Side-chain choices for a minibinder against V-type ATP synthase subunit F

The starting design was a 78-residue, three-helix minibinder modelled against subunit F of a V-type ATP synthase from a Clostridiales bacterium. All structures and binding effects here were computed, not measured, and may be mistaken.

Target: MYRIGVIGDYDSICGFSALGMDIFPADDAEQAKKKLRELDNDEYGIVYVTEPLIMKMPEEYERFKSKTIPAVIAIPSTQGSGGFALEAIRNYVKQAVGSDIIFGDK

Starting design: SRKERRKADLKELKESIDLLKILVKIYKKKVKKAKDSDDKEEYKIKLEISKEMLKFFKIQYKMVKAGYKNVKELFANQ

Backbone model:
């Protein structure tokens, strides 16, 4: 089974270790980008990134959208939801539906 | 206000959960219908990811509904 990583400010992410997730505190987008690249190593199926950080690294986020793993998923911080995570999930559904339409019953 | 923000956060999380339930159903169908072994393996991975995301967002919903800002507070108040 693939591992789950979480990148964000410590206060937002520290509790996820109790769920068996690997937590990776990051204070800025540069730290977050570096860690995300390190986790692109076939061990991680999901890497959650808090909205404040992921919104500051749009190019890096886009690079992972074409990959099956790791799935880079936006999550709320302690500041609450900003709507980015919801919109990202909407796009995941659109992608899943669109690929079905384009190729039919492959 | 905090109360209004919490209501907005819960609404967004509920919508995310509903969308993730749909995503799980879509990938279950893709796994069942896939004829190519590489496609089938990819869809199985995406199904597992979708299930984990659904679980994660349900936990987030419980945290926010209880009035907590951090998931560890759920475990501290069990």

Binder helix 1 lay along the target helix running from Leu86 to Val97. Helix 2 covered target strand residues Ile4, Ile46, Tyr48, Ile73 and Ile75, and helix 3 sat against target Gly15, Phe16 and Leu19. Each step edited the binder and was compared with the best design so far, called the reference.

1. L19V and E52R came together. Binder Leu19 had rested on target Ile89, Arg90 and Val93, and Glu52 on target Ile4 and Ile46. The pair likely disfavored complex formation and was dropped. Both new residues kept those partners. Valine's weaker helix preference or the charge reversal could have been responsible, but neither was tested alone.

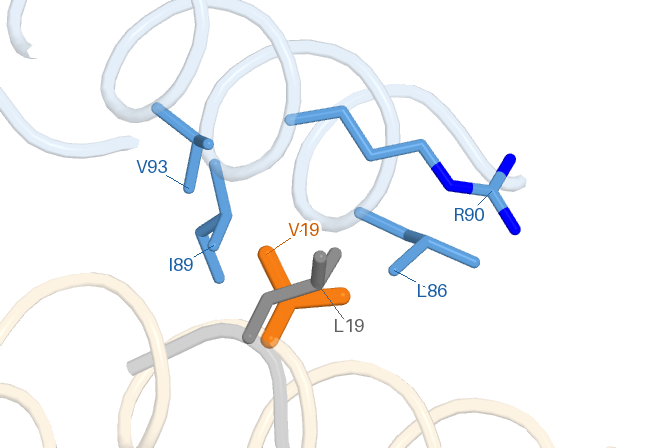
L19V beside target Leu86, Ile89, Arg90 and Val93, with the old side chain gray, the new one orange and the target's residues blue. These views use one predicted model apiece and draw its polar contacts as dashes; the description keeps to bonds found in a majority of the models.

2. S16G changed a helix 1 serine that only grazed target Leu86 and Ile89. The binder was predicted to underperform the reference by a wide margin, so serine stayed. Glycine grazed the same residues, leaving the loss unexplained by contacts. Its flexible backbone may have destabilized the helix.

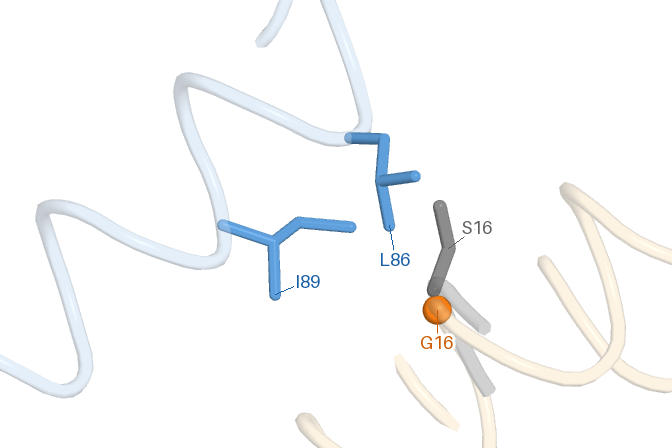
S16G with target Leu86 and Ile89.

3. D39K reversed the charge of a helix 2 residue with no lasting target contact. Predicted binding stayed about level, and the edit was not kept. Lysine found no steady partner either, which probably made the charge unimportant.

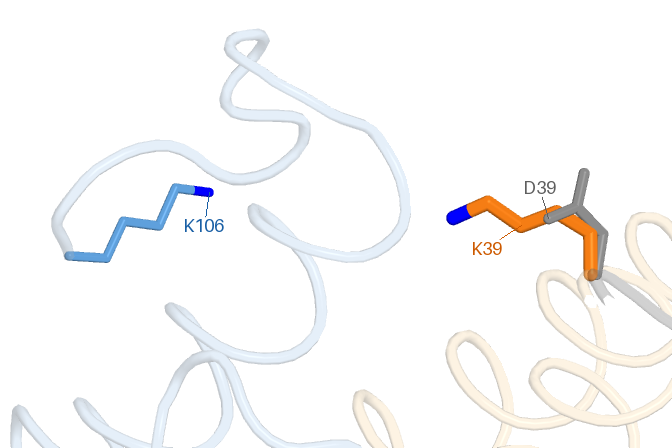
D39K with target Lys106.

4. M53T replaced a helix 2 methionine that leaned on target Ile73. The edit likely favored complex formation, and this design became the reference. Threonine still touched Ile73 and also lay against target Tyr48, hydrogen bonding to it through both side chain and backbone. A compact residue offering a hydroxyl and a methyl plausibly suited tyrosine's polar tip and nonpolar ring.

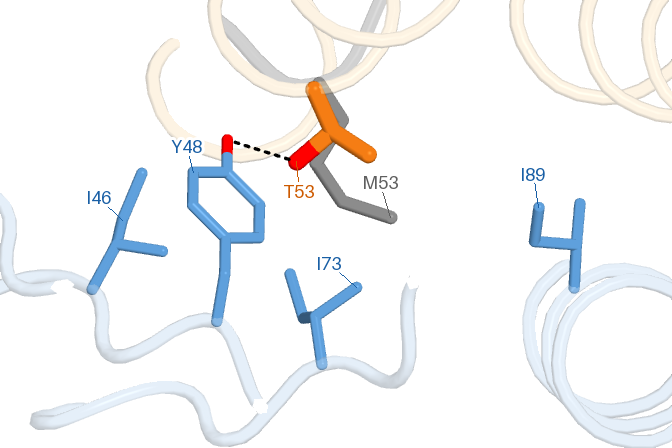
M53T among target Ile46, Tyr48, Ile73 and Ile89.

5. D9R was paired with F56L. Binder Asp9 had touched target Gly80 and hydrogen bonded to the Ser81 backbone, while Phe56 nestled among target Phe16, Met21, Tyr48 and Ile75. In the prediction, the binder performed like the reference, and neither edit was adopted here. Arg9 lost the hydrogen bond, but Leu56 kept all four partners, suggesting that this pocket did not require an aromatic ring.

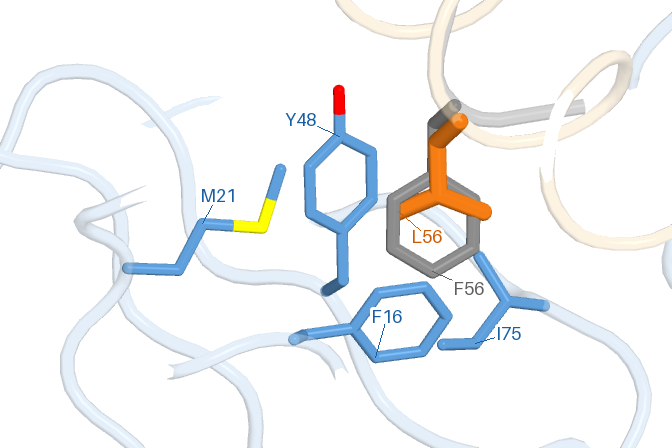
F56L among target Phe16, Met21, Tyr48 and Ile75.

6. I59Y enlarged a helix 2 residue that rested on target Leu19. Expected binding hardly moved, so isoleucine stayed. Tyrosine met the same leucine, and its extra bulk apparently fitted without adding anything useful.

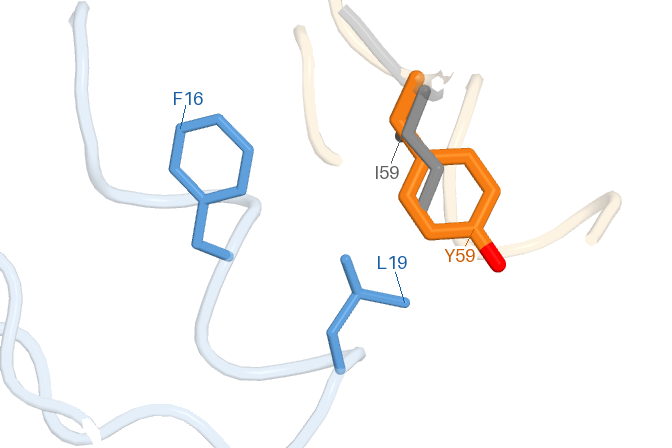
I59Y with target Phe16 and Leu19.

7. T53N came with Q60N. Binder Thr53 had touched target Tyr48 and Ile73 and hydrogen bonded to the tyrosine, while Gln60 bonded to the backbone of target Pro76. The pair was predicted to strongly disfavor complex formation and was discarded. Asn53 kept Ile73 and a side-chain bond to Tyr48, but lost the backbone bond and the packing against that tyrosine. The shorter Asn60 gave up Pro76 and touched target Phe16. Either change could have caused the drop.

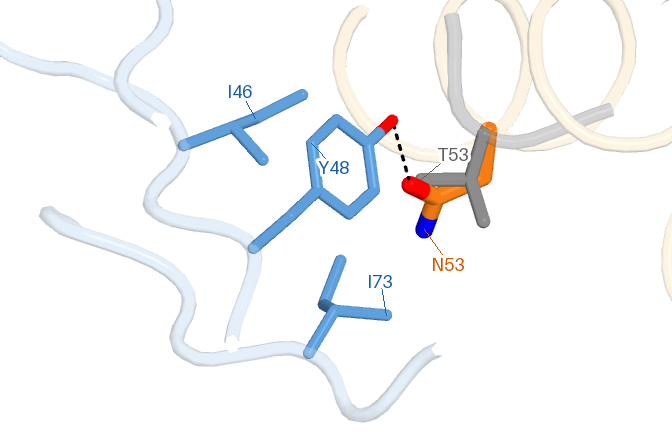
T53N with target Ile46, Tyr48 and Ile73.

8. T53G removed the side chain that sat against target Tyr48 and Ile73. The modelled binder underperformed the reference, so threonine remained. Glycine only brushed Tyr48, with no hydrogen bonds. Together with the methionine result, this suggested that threonine's own contacts mattered, beyond simply making room, though glycine may also have loosened the helix.

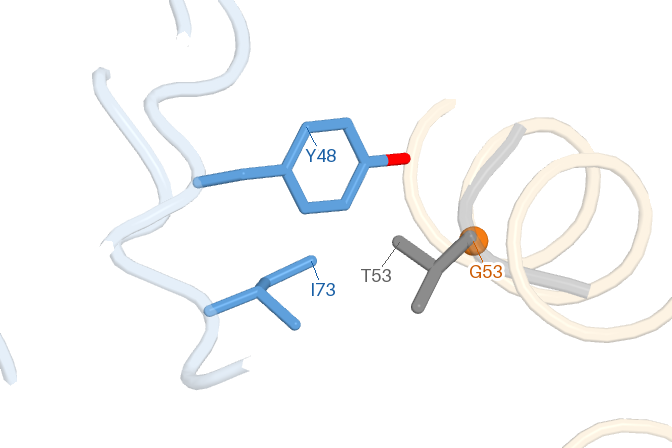
T53G with target Tyr48 and Ile73.

9. E12Q was combined with F75N. Binder Glu12 had hydrogen bonded to target Ser81 and the Gly83 backbone, and Phe75 lay on target Leu19. Predicted binding held roughly steady, and both edits were set aside. Gln12 kept the Gly83 bond and touched Ser81 and Leu86, while Asn75 merely skimmed target Gly15 and Ala18. Neither the charge nor the ring seemed essential, unless their effects cancelled.

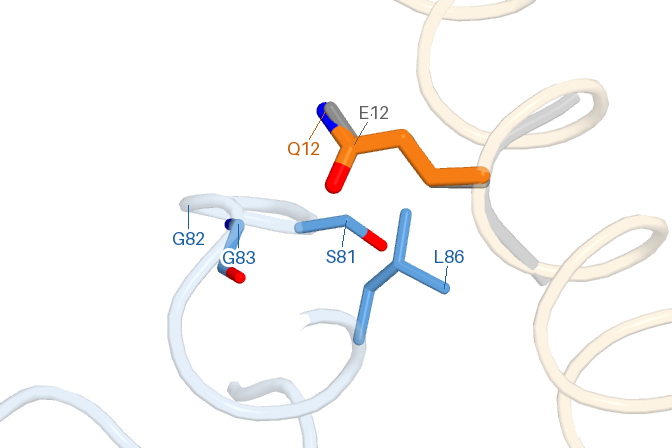
E12Q with target Ser81, Gly82, Gly83 and Leu86.

10. K69D altered a binder loop lysine that, in the reference, just brushed target Asp11. It likely left complex formation unaffected and was not retained. Aspartate had only faint contact with Asp11 and target Thr78, perhaps too little for like-charge repulsion to matter.

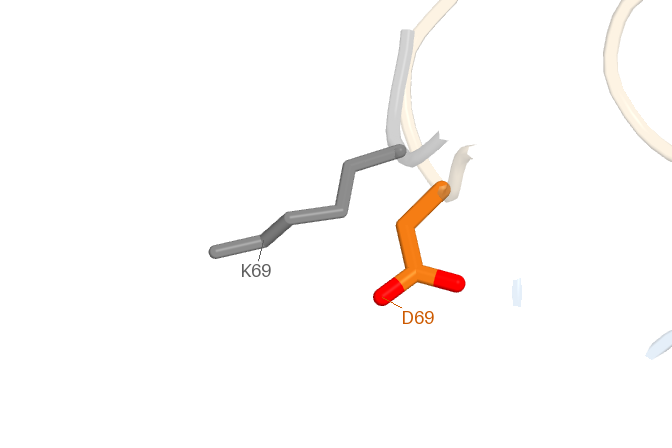
K69D, with no target residue near enough to be drawn.

11. N70E and K72N changed the start of helix 3. Binder Asn70 had grazed target Cys14 and Gly15, and Lys72 had grazed those plus Ser17 and Ala18. The binder was computed to perform like the reference, which stayed in place. Glu70 had no steady partner, and Asn72 settled on Cys14. Binder Val71 lost target Gly15 and Phe16, while Ile59 and Met63 picked up Phe16, possibly an even trade.

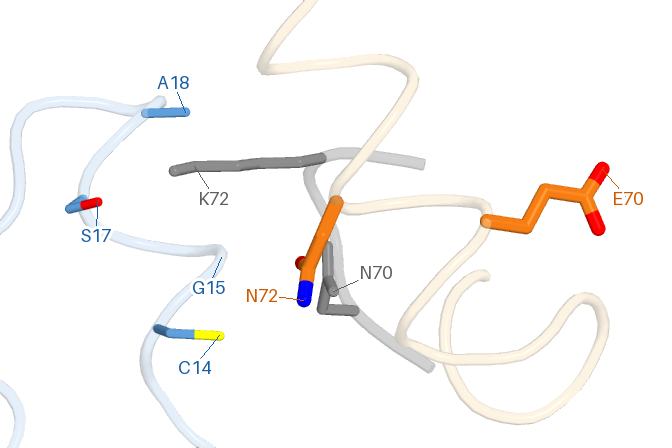
K72N and N70E with target Cys14, Gly15, Ser17 and Ala18.

12. I22M swapped a helix 1 residue in marginal contact with target Val93. Predicted binding stayed put, and the edit was left out. Methionine was just as loosely engaged, as might be expected at the interface rim.

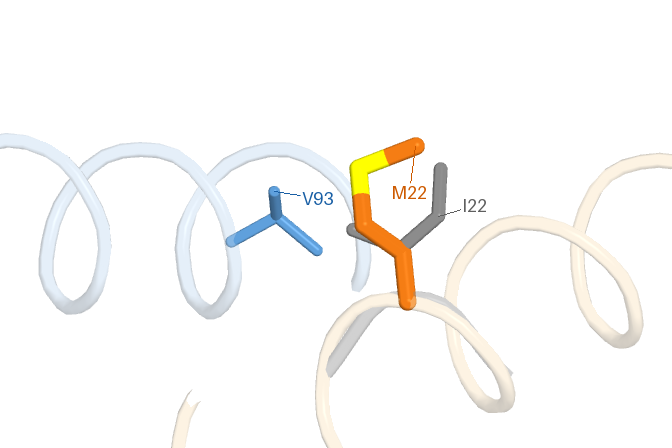
I22M with target Val93.

13. F56L was tried with F75L. Binder Phe56 had sat among target Phe16, Met21, Tyr48 and Ile75, and Phe75 against target Leu19. The pair likely favored complex formation and became the reference. Leu56 kept all four neighbors, and Leu75 shifted to target Gly15. The smaller side chains may have let the helices seat more comfortably, although the contacts showed no clear gain. F56L had been neutral alongside D9R, but neither leucine was tested alone, so the credit belonged to the pair.

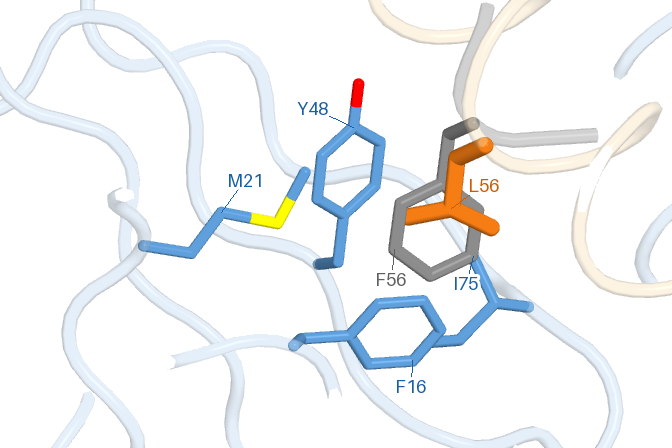
F56L surrounded by target Phe16, Met21, Tyr48 and Ile75.

14. D9R, now alone, replaced the aspartate that touched target Gly80 and bonded to the Ser81 backbone. The binder was predicted to roughly match the reference, so aspartate stayed. Arginine lost that bond but touched target Thr78 and Gly80, and binder Glu12 regained a bond to Ser81. These exchanges may have balanced out.

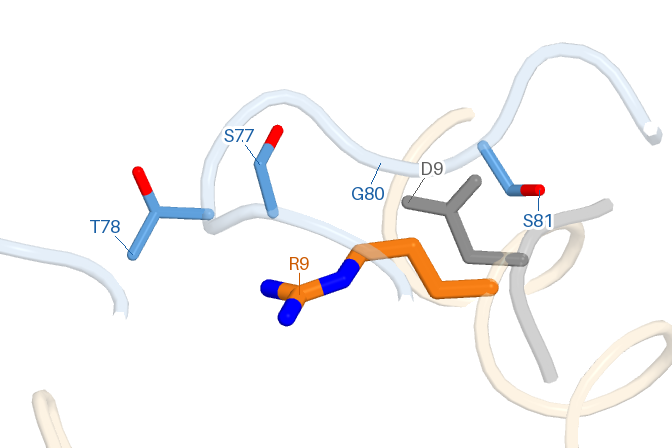
D9R with target Ser77, Thr78, Gly80 and Ser81.

15. I22A trimmed the isoleucine that grazed target Val93. Computed binding was essentially unchanged, and the edit was not taken up. Alanine had no stable contact. With methionine also neutral, the position appeared to contribute little.

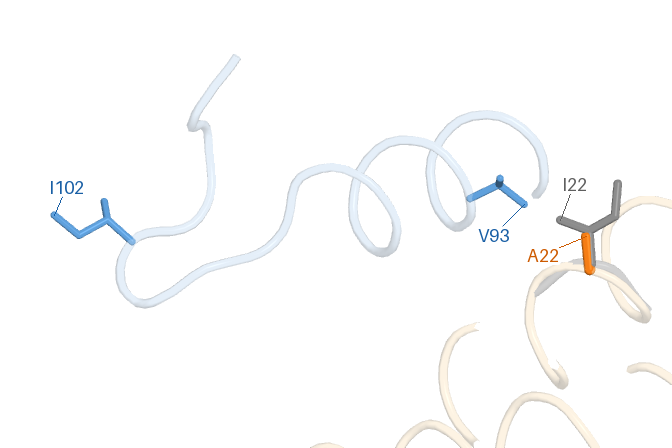
I22A with target Val93 and Ile102.

16. L23H came with N70Y. Binder Leu23 had lain against target Tyr92 and Val93, while Asn70 skimmed target Asp11, Cys14 and Thr78. The pair likely disfavored complex formation and was dropped. His23 kept both partners, Tyr70 had none, and binder Val71 lost target Gly15 and Phe16. Polar histidine on a hydrophobic patch was a plausible cause, since Val71 lost the same contacts without penalty in step 11, but the tyrosine could not be excluded.

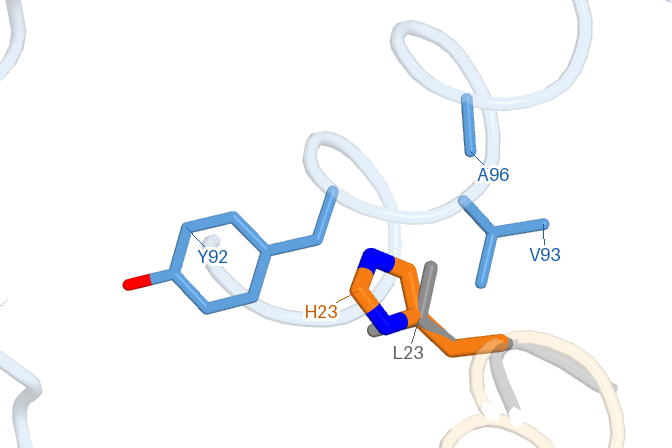
L23H with target Tyr92, Val93 and Ala96.

The best design was the one from step 13, carrying M53T, F56L and F75L. It was predicted to be far better than the start, with a confidently modelled interface.

Final design: SRKERRKADLKELKESIDLLKILVKIYKKKVKKAKDSDDKEEYKIKLEISKETLKLFKIQYKMVKAGYKNVKELLANQ

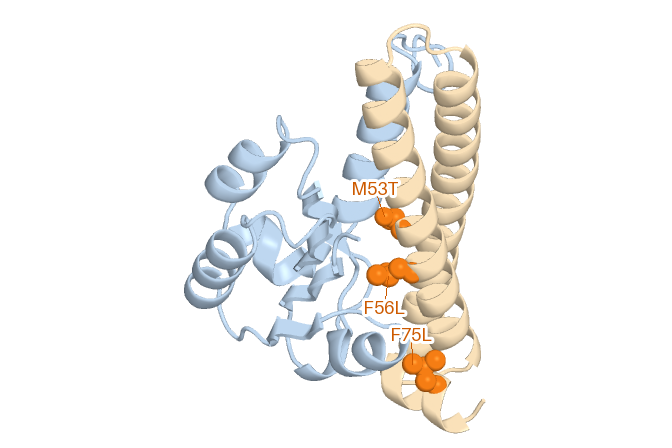
The final complex, with the target pale blue, the binder pale orange and the side chains that differ from the start as orange spheres.

For this target, the predictions favored a largely hydrophobic face with a well-placed polar anchor. Threonine at binder position 53 had the clearest support, touching and hydrogen bonding to target Tyr48. Leucines at 56 and 75 were favored as a pair, the first in the pocket of target Phe16, Met21, Tyr48 and Ile75, the second against target Gly15. Binder Leu19 and Leu23 covered the target helix from Ile89 to Val93 and looked worth keeping, as did Glu52 and Gln60, though each was edited only in a pair. Binder positions 9, 22, 39, 59 and 69 tolerated the substitutions tried. The predictions argued against glycine at 16 or 53, and against the combinations L19V with E52R, T53N with Q60N, and L23H with N70Y.